# Reshaping a nanobody interface on a DUF2750 protein

The surface this nanobody covers, on a DUF2750 domain-containing protein from Bacillales, is a largely hydrophobic patch where strands meet a helix, bordered by acidic loops.

Target sequence: MKFIKKFVNKYFSNDMDIFADRLGYCTWSEAKADTFHIFIQPPDLDWYITKLPDNSWAVWNEEGYSPFAFQIFPTWYEAIRTLRNVFEEGNIPEEYWGPEGYENGDDPFSKLPDKSKKIKF

Starting nanobody: EVQLVESGGGVVQPGGSLRLSCAASGFTIKYFSMYWYRQAAGIERELIATISSSGRTFYVDSVKGRFTISRDNSENTMYLQMNSLRAEDTGLYYCARFRLYLPFGIYWGQGTLVTVSS

Folding the sequences together gives this model.
Amino acid sequence: MKFIKKFVNKYFSNDMDIFADRLGYCTWSEAKADTFHIFIQPPDLDWYITKLPDNSWAVWNEEGYSPFAFQIFPTWYEAIRTLRNVFEEGNIPEEYWGPEGYENGDDPFSKLPDKSKKIKF
Amino acid sequence: EVQLVESGGGVVQPGGSLRLSCAASGFTIKYFSMYWYRQAAGIERELIATISSSGRTFYVDSVKGRFTISRDNSENTMYLQMNSLRAEDTGLYYCARFRLYLPFGIYWGQGTLVTVSS
């Protein structure tokens, strides 16, 4: 995962926990568990949505350095639609779109993601 | 505040070369992924090349091997070296950067025109 690589390679472990704290989590490990990868902005910039403890949703990406900037949306549907609009404005090839948390045939625009369905390695 | 200004467009014969520049102000280009798009008459802007903050590059197949994206962080400027130009490369060329906060979207330059004609 690119953000795991940046985290390790940048000596910013306290910065990731600071980022997690800004999201309302005690540690990055907890925040990461509620974080869903959405798309890759070519060539390698990852975009995420994190479910926050207050049941809102933070949109963020790895641009710059941790702690990353983020924006909060009241619902998943507002967050994912916002990211889809960015993706389409950028005319990014569809192969880069792939929201986590779903099974084949699920529609991210009508169904909440499930962290138990994230791909584990 | 954020501004992107393209330059270097012009008229060139097939097989020729041009170098485009994108001068950035209001932000430090080194910290952002930067993008080149082109727009031929009557179609949507298409992404053609990108350079990440780490220096990794991406090219669409139609320009791969002919175009090279680069940047000079000390001059806060991105470049597109275009070689072996073809008629289908004719269009407006835009540099771009994605916005990190609402409204999410893209900062665009005004574009620089490239015309490839005999």

Numbering is sequential along each chain and follows no antibody scheme. At the start, CDR3 lies across target Trp47, Val59, Phe73 and Val86. CDR1 meets the target loop from Glu63 to Tyr65, CDR2 covers Pro42 to Asp44, and the framework reaches the helix end at Glu89 and Gly90.

All structures and binding outcomes here are computational estimates, and none has been measured. Each variant is compared with the parent sequence, meaning the best design up to that point.

## 1. F98L and I106F

In CDR3, Phe98 rests against target Gln41, Trp47, Val86 and Ile92, and binder Ile106 against target Glu89. If tested, this pair is predicted to come out ahead of the parent sequence, and both changes carry forward.

Leu98 keeps target Gln41 and Trp47, while Phe106 covers Glu89 and Gly90 and adds a backbone hydrogen bond to Glu89. The ring may fit the helix end better, though neither change can be credited alone.

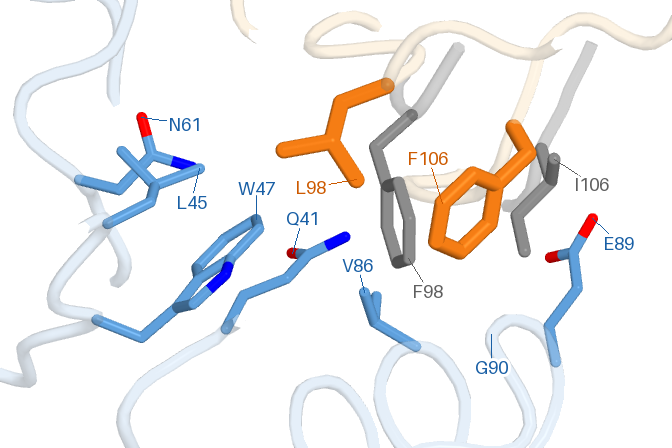
F98L and I106F, with old side chains gray, new ones orange and target residues blue, including Gln41, Trp47, Glu89 and Gly90. The close-ups each come from a single predicted structure, whose polar contacts are dashed; a bond that most other predictions lack is treated as absent in the text.

## 2. T50Q and F104V

Thr50 in CDR2 touches target Pro43, and Phe104 in CDR3 sits among target Trp47, Val59, Gln71 and Thr82. Against the parent sequence, this variant likely loses heavily on predicted binding.

The nanobody can no longer be placed reliably, so there are no contacts to interpret. Valine may underfill the hydrophobic patch, or glutamine may crowd the proline.

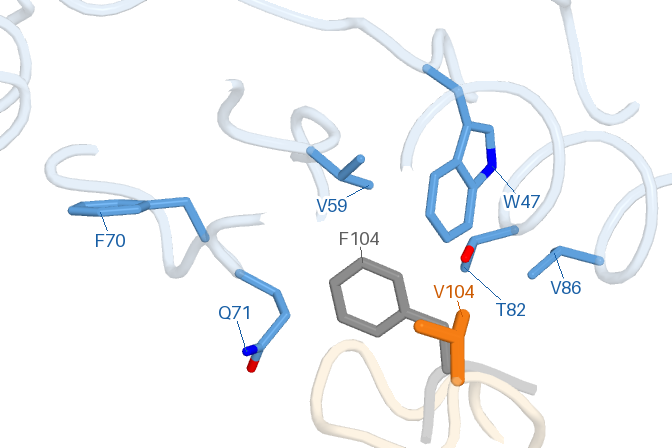
F104V beside target Trp47, Val59, Gln71, Thr82 and Val86.

## 3. L100Y and F106H

In CDR3, Leu100 leans on target Glu63, and Phe106 on target Glu89 and Gly90. My read is probably a large loss in predicted affinity.

Again no dependable bound arrangement emerges. Both changes put polar groups where hydrocarbon lay against the target, which could be costly.

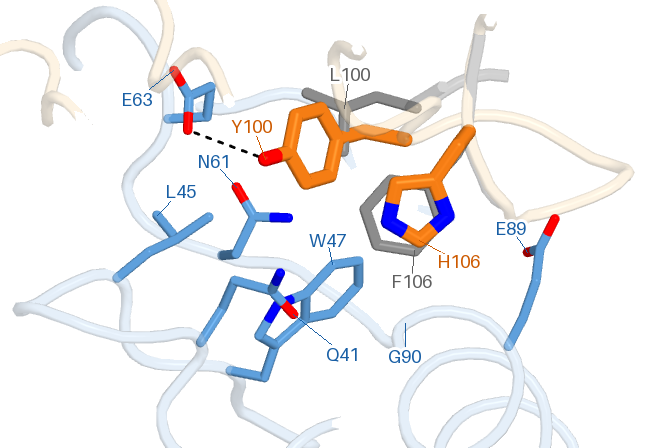
L100Y and F106H near target Trp47, Glu63, Glu89 and Gly90.

## 4. S53K

Ser53 in CDR2 has no lasting contact with the target. In a test, S53K is expected to finish ahead of the parent sequence, so it is kept.

Lys53 hydrogen-bonds to the backbone of target Glu62 and Gly64, and binder Phe32 gains contact with Gly64, although Phe106 loses its backbone bond. Lysine presumably spans a gap that serine cannot, bringing positive charge to an acidic loop.

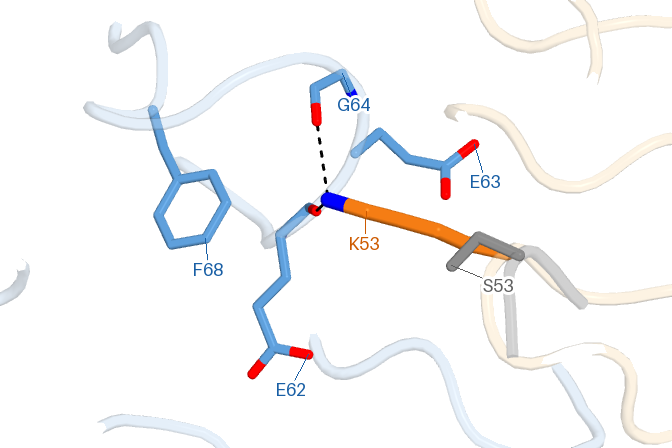
S53K with target Glu62, Glu63, Gly64 and Phe68.

## 5. S52F and L98N

Binder Ser52 touches target Pro43 and hydrogen-bonds to Asp44, while binder Leu98 lies against Gln41 and Trp47. On computed binding, the pair likely loses to the parent sequence by a wide margin.

Phe52 keeps the proline contact, but the bonds to Asp44 from both this position and binder Ser54 disappear. Asn98 bonds to Gln41 and leaves Trp47. Either the broken polar network or the lost hydrophobic contact could be responsible.

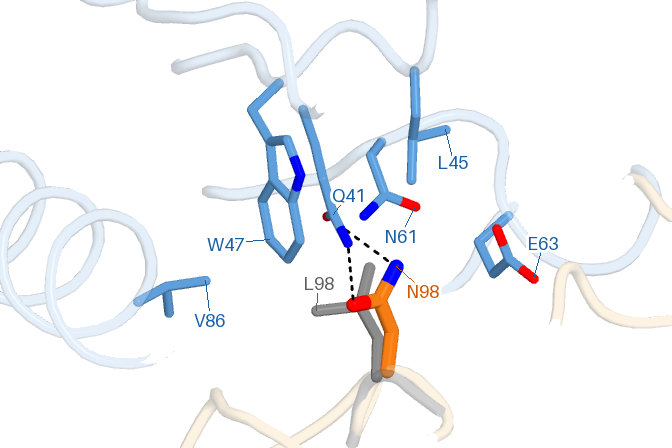
L98N among target Gln41, Leu45 and Trp47.

## 6. F58R

Phe58 in CDR2 lies over target Pro42 and Pro43. If F58R is tested, the prediction puts it behind the parent sequence.

Arg58 still touches both prolines and adds a hydrogen bond to target Tyr96, so the contacts alone don't explain the loss. Proline rings often pair well with an aromatic face, which a flexible, charged side chain may replace poorly.

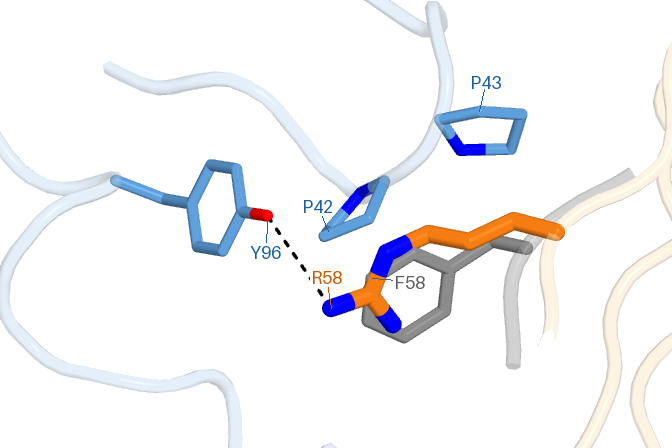
F58R beside target Pro42, Pro43 and Tyr96.

## 7. F32H and L102Y

Phe32 in CDR1 covers target Glu63 and Gly64, and Leu102 in CDR3 meets target Gln71 and Phe73. I read this as a probable loss in modelled affinity.

His32 only grazes its loop, and Tyr102 keeps Gln71 but loses Phe73. Packing thins at both sites, and either could account for the result.

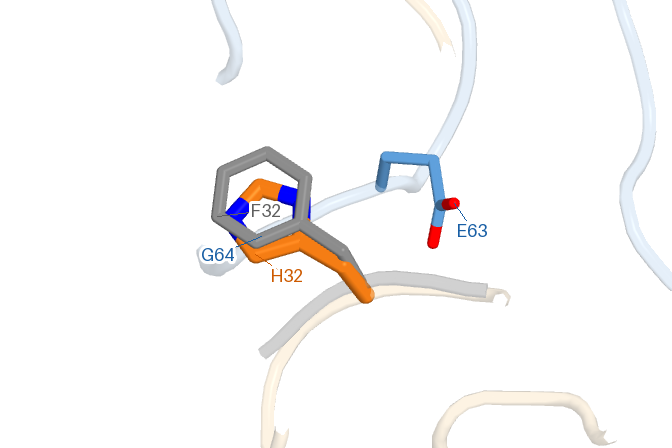
F32H with target Glu63 and Gly64.

## 8. L98P and F106T

Binder Leu98 contacts target Gln41 and Trp47, while binder Phe106 covers Glu89 and Gly90. Set against the parent sequence, this pair is predicted to lose badly on binding.

Pro98 touches target Glu63 instead, and Thr106 hardly reaches Glu89. Both ends of CDR3 give up packing, and proline may also distort the loop's backbone.

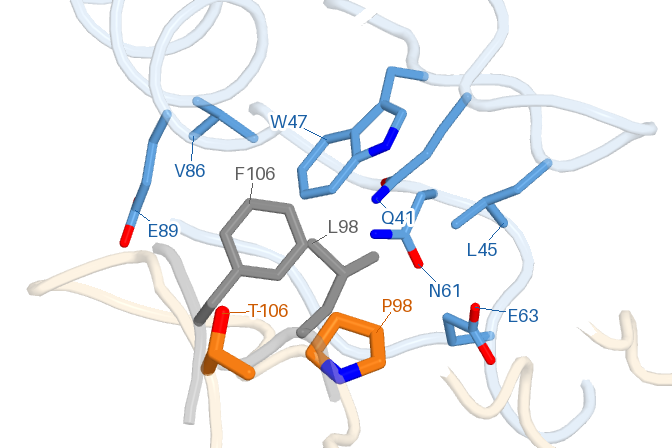
L98P and F106T near target Gln41, Trp47, Glu63 and Glu89.

## 9. S33K and R56Y

Ser33 in CDR1 hydrogen-bonds to target Glu63 through backbone and side chain, and Arg56 in CDR2 forms a salt bridge with target Asp44. My expectation is a steep drop in computed affinity.

Lys33 takes over the salt bridge but loses the side-chain bond to Glu63, and Tyr56 finds no stable partner. Binder Tyr31 and Phe32 also come away from target Gly64. A positive charge near this acidic surface apparently cannot make up for a loosened CDR1.

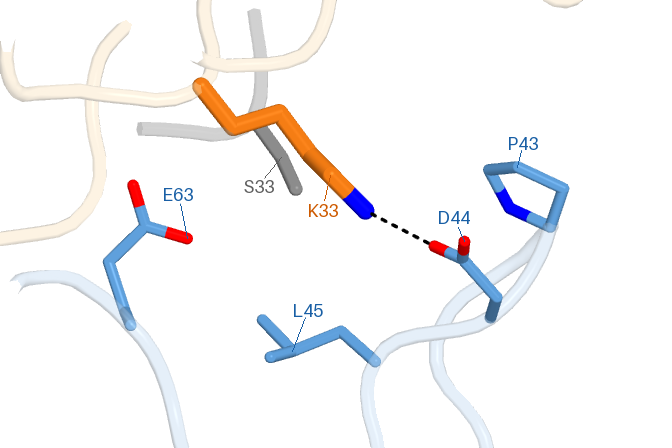
S33K with target Pro43, Asp44, Leu45 and Glu63.

## 10. F32T

Binder Phe32 lies along target Glu63 and Gly64. Put to the test, F32T is predicted to fall far behind the parent sequence.

Thr32 scarcely meets Glu63, and binder Tyr31, Ser52 and Leu98 lose contacts too, despite gains at Lys53 and Phe106. As a lone change, it suggests that the phenyl ring both covers the target loop and steadies the surrounding interface.

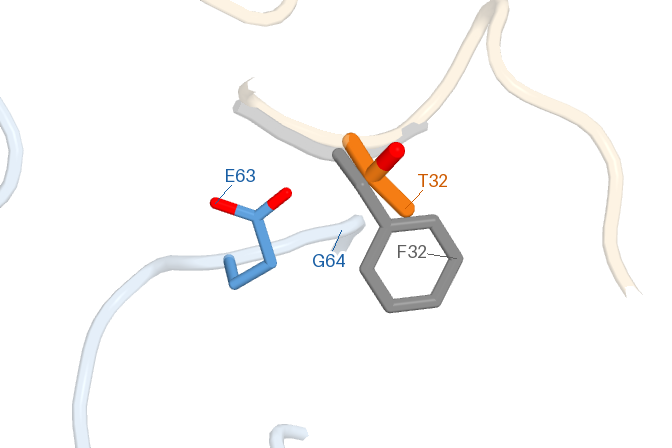
F32T beside target Glu63 and Gly64.

## 11. L102P and F106I

Binder Leu102 touches target Gln71 and Phe73, and binder Phe106 spans Glu89 and Gly90. Compared with the parent sequence, the variant likely loses on modelled binding.

Pro102 gives up Phe73, Ile106 gives up Gly90, and binder Phe104 slips off target Val86. This fits a preference for the ring at 106, though the proline may share the blame.

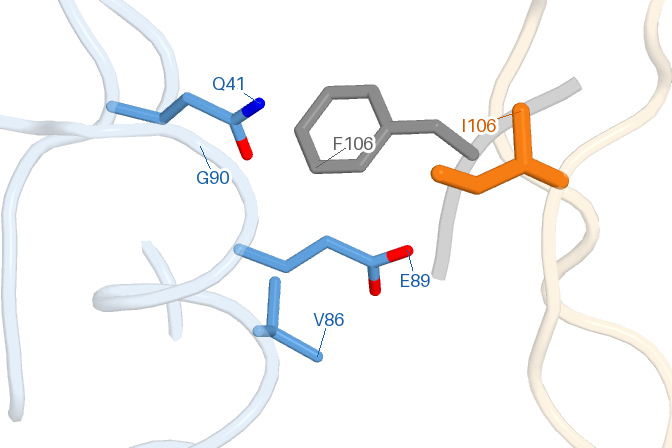
F106I near target Gln41, Val86, Glu89 and Gly90.

## 12. L102P and F104I

Binder Leu102 and Phe104 share target Gln71 and Phe73, with Phe104 also reaching Val59, Thr82 and Val86. Here I read a probable decline in predicted affinity.

Ile104 keeps those partners and adds target Trp47, and binder Leu100 shifts from Glu63 to Trp47. Pro102 again loses Phe73, which makes it the likelier culprit, though it is not tried alone.

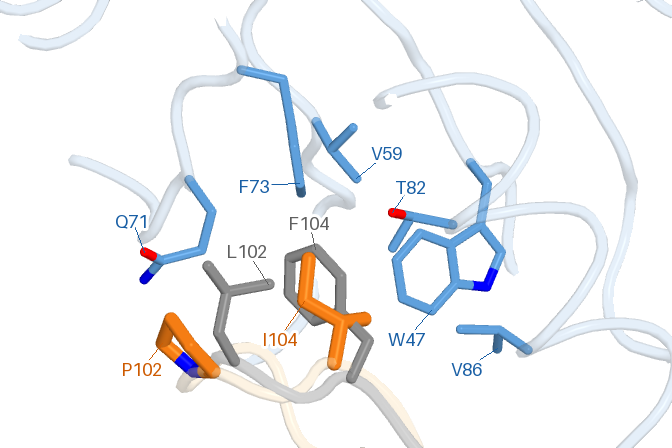
L102P and F104I among target Trp47, Val59, Gln71 and Phe73.

## 13. Y31W

Tyr31 in CDR1 rests on target Gly64 and Tyr65, with a backbone-to-backbone hydrogen bond to Gly64. If tested, Y31W is expected to come out level with the parent sequence, which stays as it is.

Trp31 reproduces the same contacts. Either aromatic ring seems to serve, with no evident benefit from the larger one.

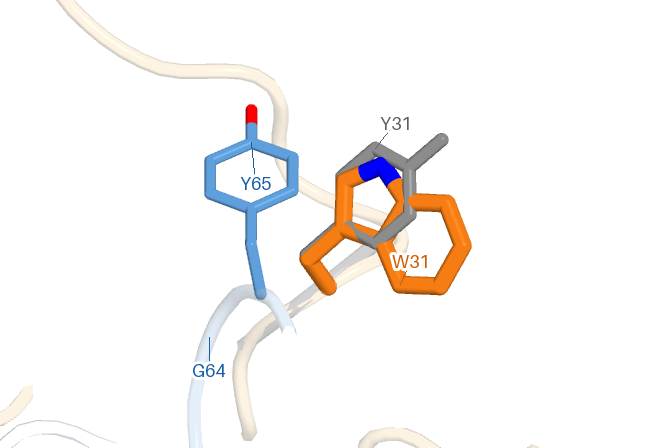
Y31W with target Gly64 and Tyr65.

## 14. F58R and L98P

Binder Phe58 covers target Pro42 and Pro43, and binder Leu98 meets Gln41 and Trp47. Against the parent sequence, the pair likely suffers a large loss in computed binding.

Arg58 now just brushes Pro43, while Pro98 contacts target Leu45 and Trp47 but leaves Gln41. The loss exceeds that of F58R alone, suggesting that proline adds a penalty of its own.

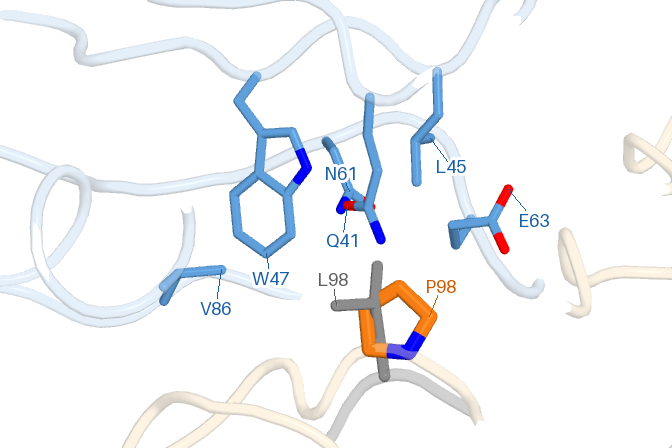
L98P beside target Gln41, Leu45 and Trp47.

## 15. F58R and F106T

These binder rings cover separate sites, Phe58 on target Pro42 and Pro43, and Phe106 on target Glu89 and Gly90. My reading is probably much weaker affinity, as modelled.

Arg58 holds the prolines, but Thr106 makes no consistent contact. Binder Tyr37 loses target Gly90, and binder Tyr35 no longer packs against Gln41. Since F58R alone costs less, Phe106 probably helps seat these neighbours.

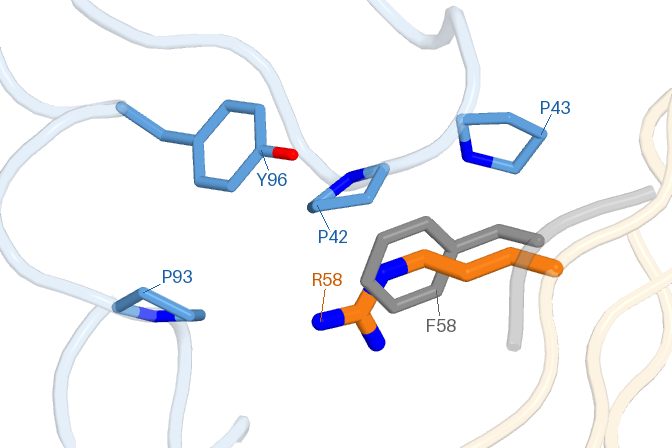
F58R with target Pro42, Pro43, Pro93 and Tyr96.

## 16. S52G and L100H

Binder Ser52 touches target Pro43 and bonds to Asp44, while binder Leu100 rests on Glu63. A test is predicted to place this variant well behind the parent sequence.

Gly52, lacking a hydroxyl, loses the hydrogen bond, and His100 only skims target Asn61 and Ala69. Both positions largely disengage, so I can't apportion this large loss.

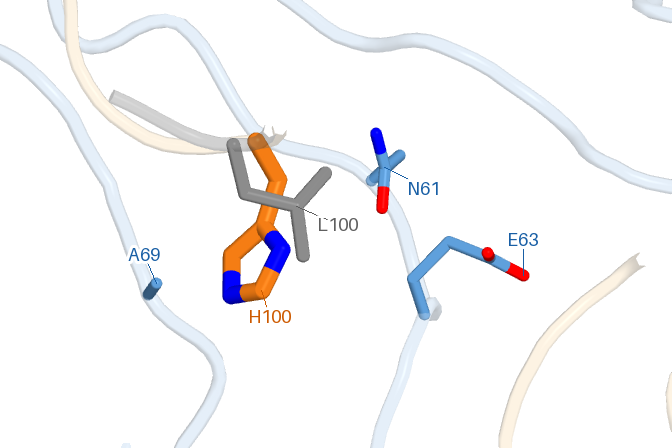
L100H near target Asn61, Glu63 and Ala69.

## 17. Y31I

Binder Tyr31 lies against target Gly64 and Tyr65 and bonds to the Gly64 backbone. Relative to the parent sequence, Y31I likely loses on predicted binding.

Ile31 retains the backbone bond and Tyr65, but neither it nor binder Phe32 packs against Gly64. A branched side chain probably covers this glycine less well than a flat ring does.

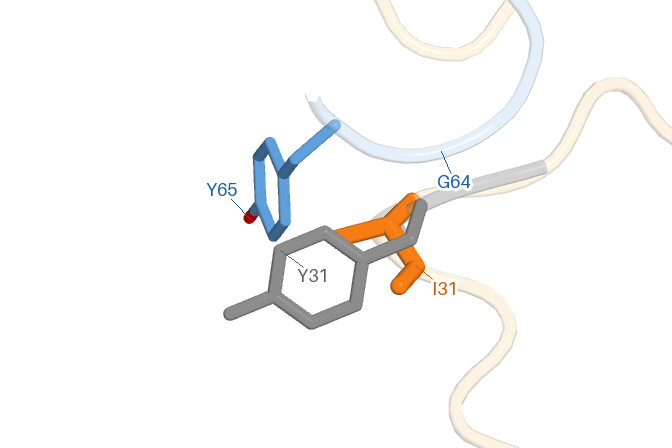
Y31I beside target Gly64 and Tyr65.

## 18. Y31R

Arginine now replaces the same binder tyrosine on target Gly64 and Tyr65. I take this as a probable loss in computed affinity.

Arg31 makes only glancing contact with target Glu63 and Gly64, and the backbone bond is gone. Despite the nearby acids, ring packing seems to matter more here than charge.

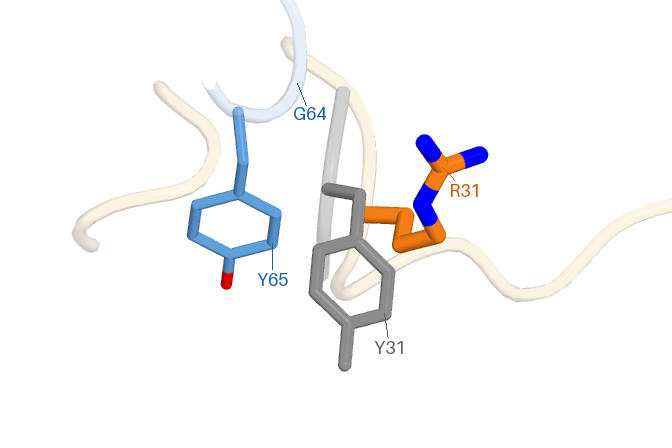
Y31R with target Gly64 and Tyr65.

## 19. Y101T and F104I

In CDR3, Tyr101 merely brushes target Gln71, while Phe104 contacts target Val59, Gln71, Phe73, Thr82 and Val86. If tested, the pair is predicted to come out ahead of the parent sequence, and both changes are kept.

Thr101 remains peripheral, while Ile104 retains the ring's partners and adds target Trp47. Isoleucine may fit the patch better, a benefit that L102P could have masked in variant 12. Thr101 might also help by altering the loop's shape, and neither change is isolated.

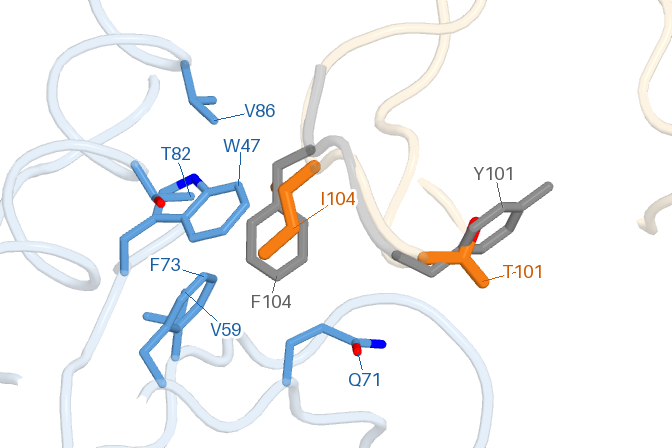
Y101T and F104I among target Trp47, Val59, Gln71, Phe73, Thr82 and Val86.

## The resulting design

The best design carries S53K, F98L, Y101T, F104I and I106F. It is predicted to bind far better than the starting nanobody, and its interface is modelled with confidence.

Final sequence: EVQLVESGGGVVQPGGSLRLSCAASGFTIKYFSMYWYRQAAGIERELIATISKSGRTFYVDSVKGRFTISRDNSENTMYLQMNSLRAEDTGLYYCARLRLTLPIGFYWGQGTLVTVSS

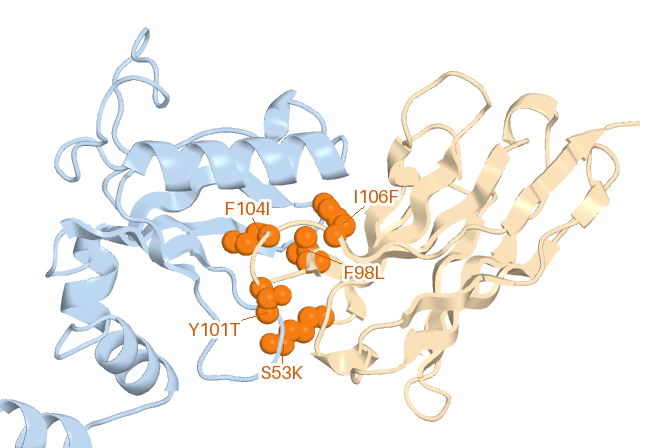
The whole final complex, with the target pale blue, the binder pale orange and side chains that differ from the start as orange spheres.

## What this target wants from a binder

The predictions favor a hydrophobic CDR3 over the target patch around Trp47, Phe73 and Val86, with leucines at binder positions 98, 100 and 102 and isoleucine at 104. Binder Phe106 covers the helix end, where framework Tyr37, Arg45 and Trp108, never varied here, supply hydrogen bonds. The CDR3 preferences all come from paired changes, so each is tentative.

On the target's loops, single changes give firmer evidence for aromatic rings: tyrosine or tryptophan at binder position 31, and phenylalanine at 32 and 58. The favored polar groups are precisely placed. Binder Lys53 reaches the backbone of target Glu62 and Gly64, binder Ser33 bonds to target Glu63, and binder Ser52 and Ser54 bond to target Asp44.

The predictions disfavor variants with proline at binder position 98 or 102, polar replacements for the packing residues of CDR3, or loss of the serines at 33 and 52. Although the target is acidic, they also disfavor trading a well-seated ring for arginine. Added positive charge is favored at 53, where it makes new contacts without replacing a side chain that already holds the target.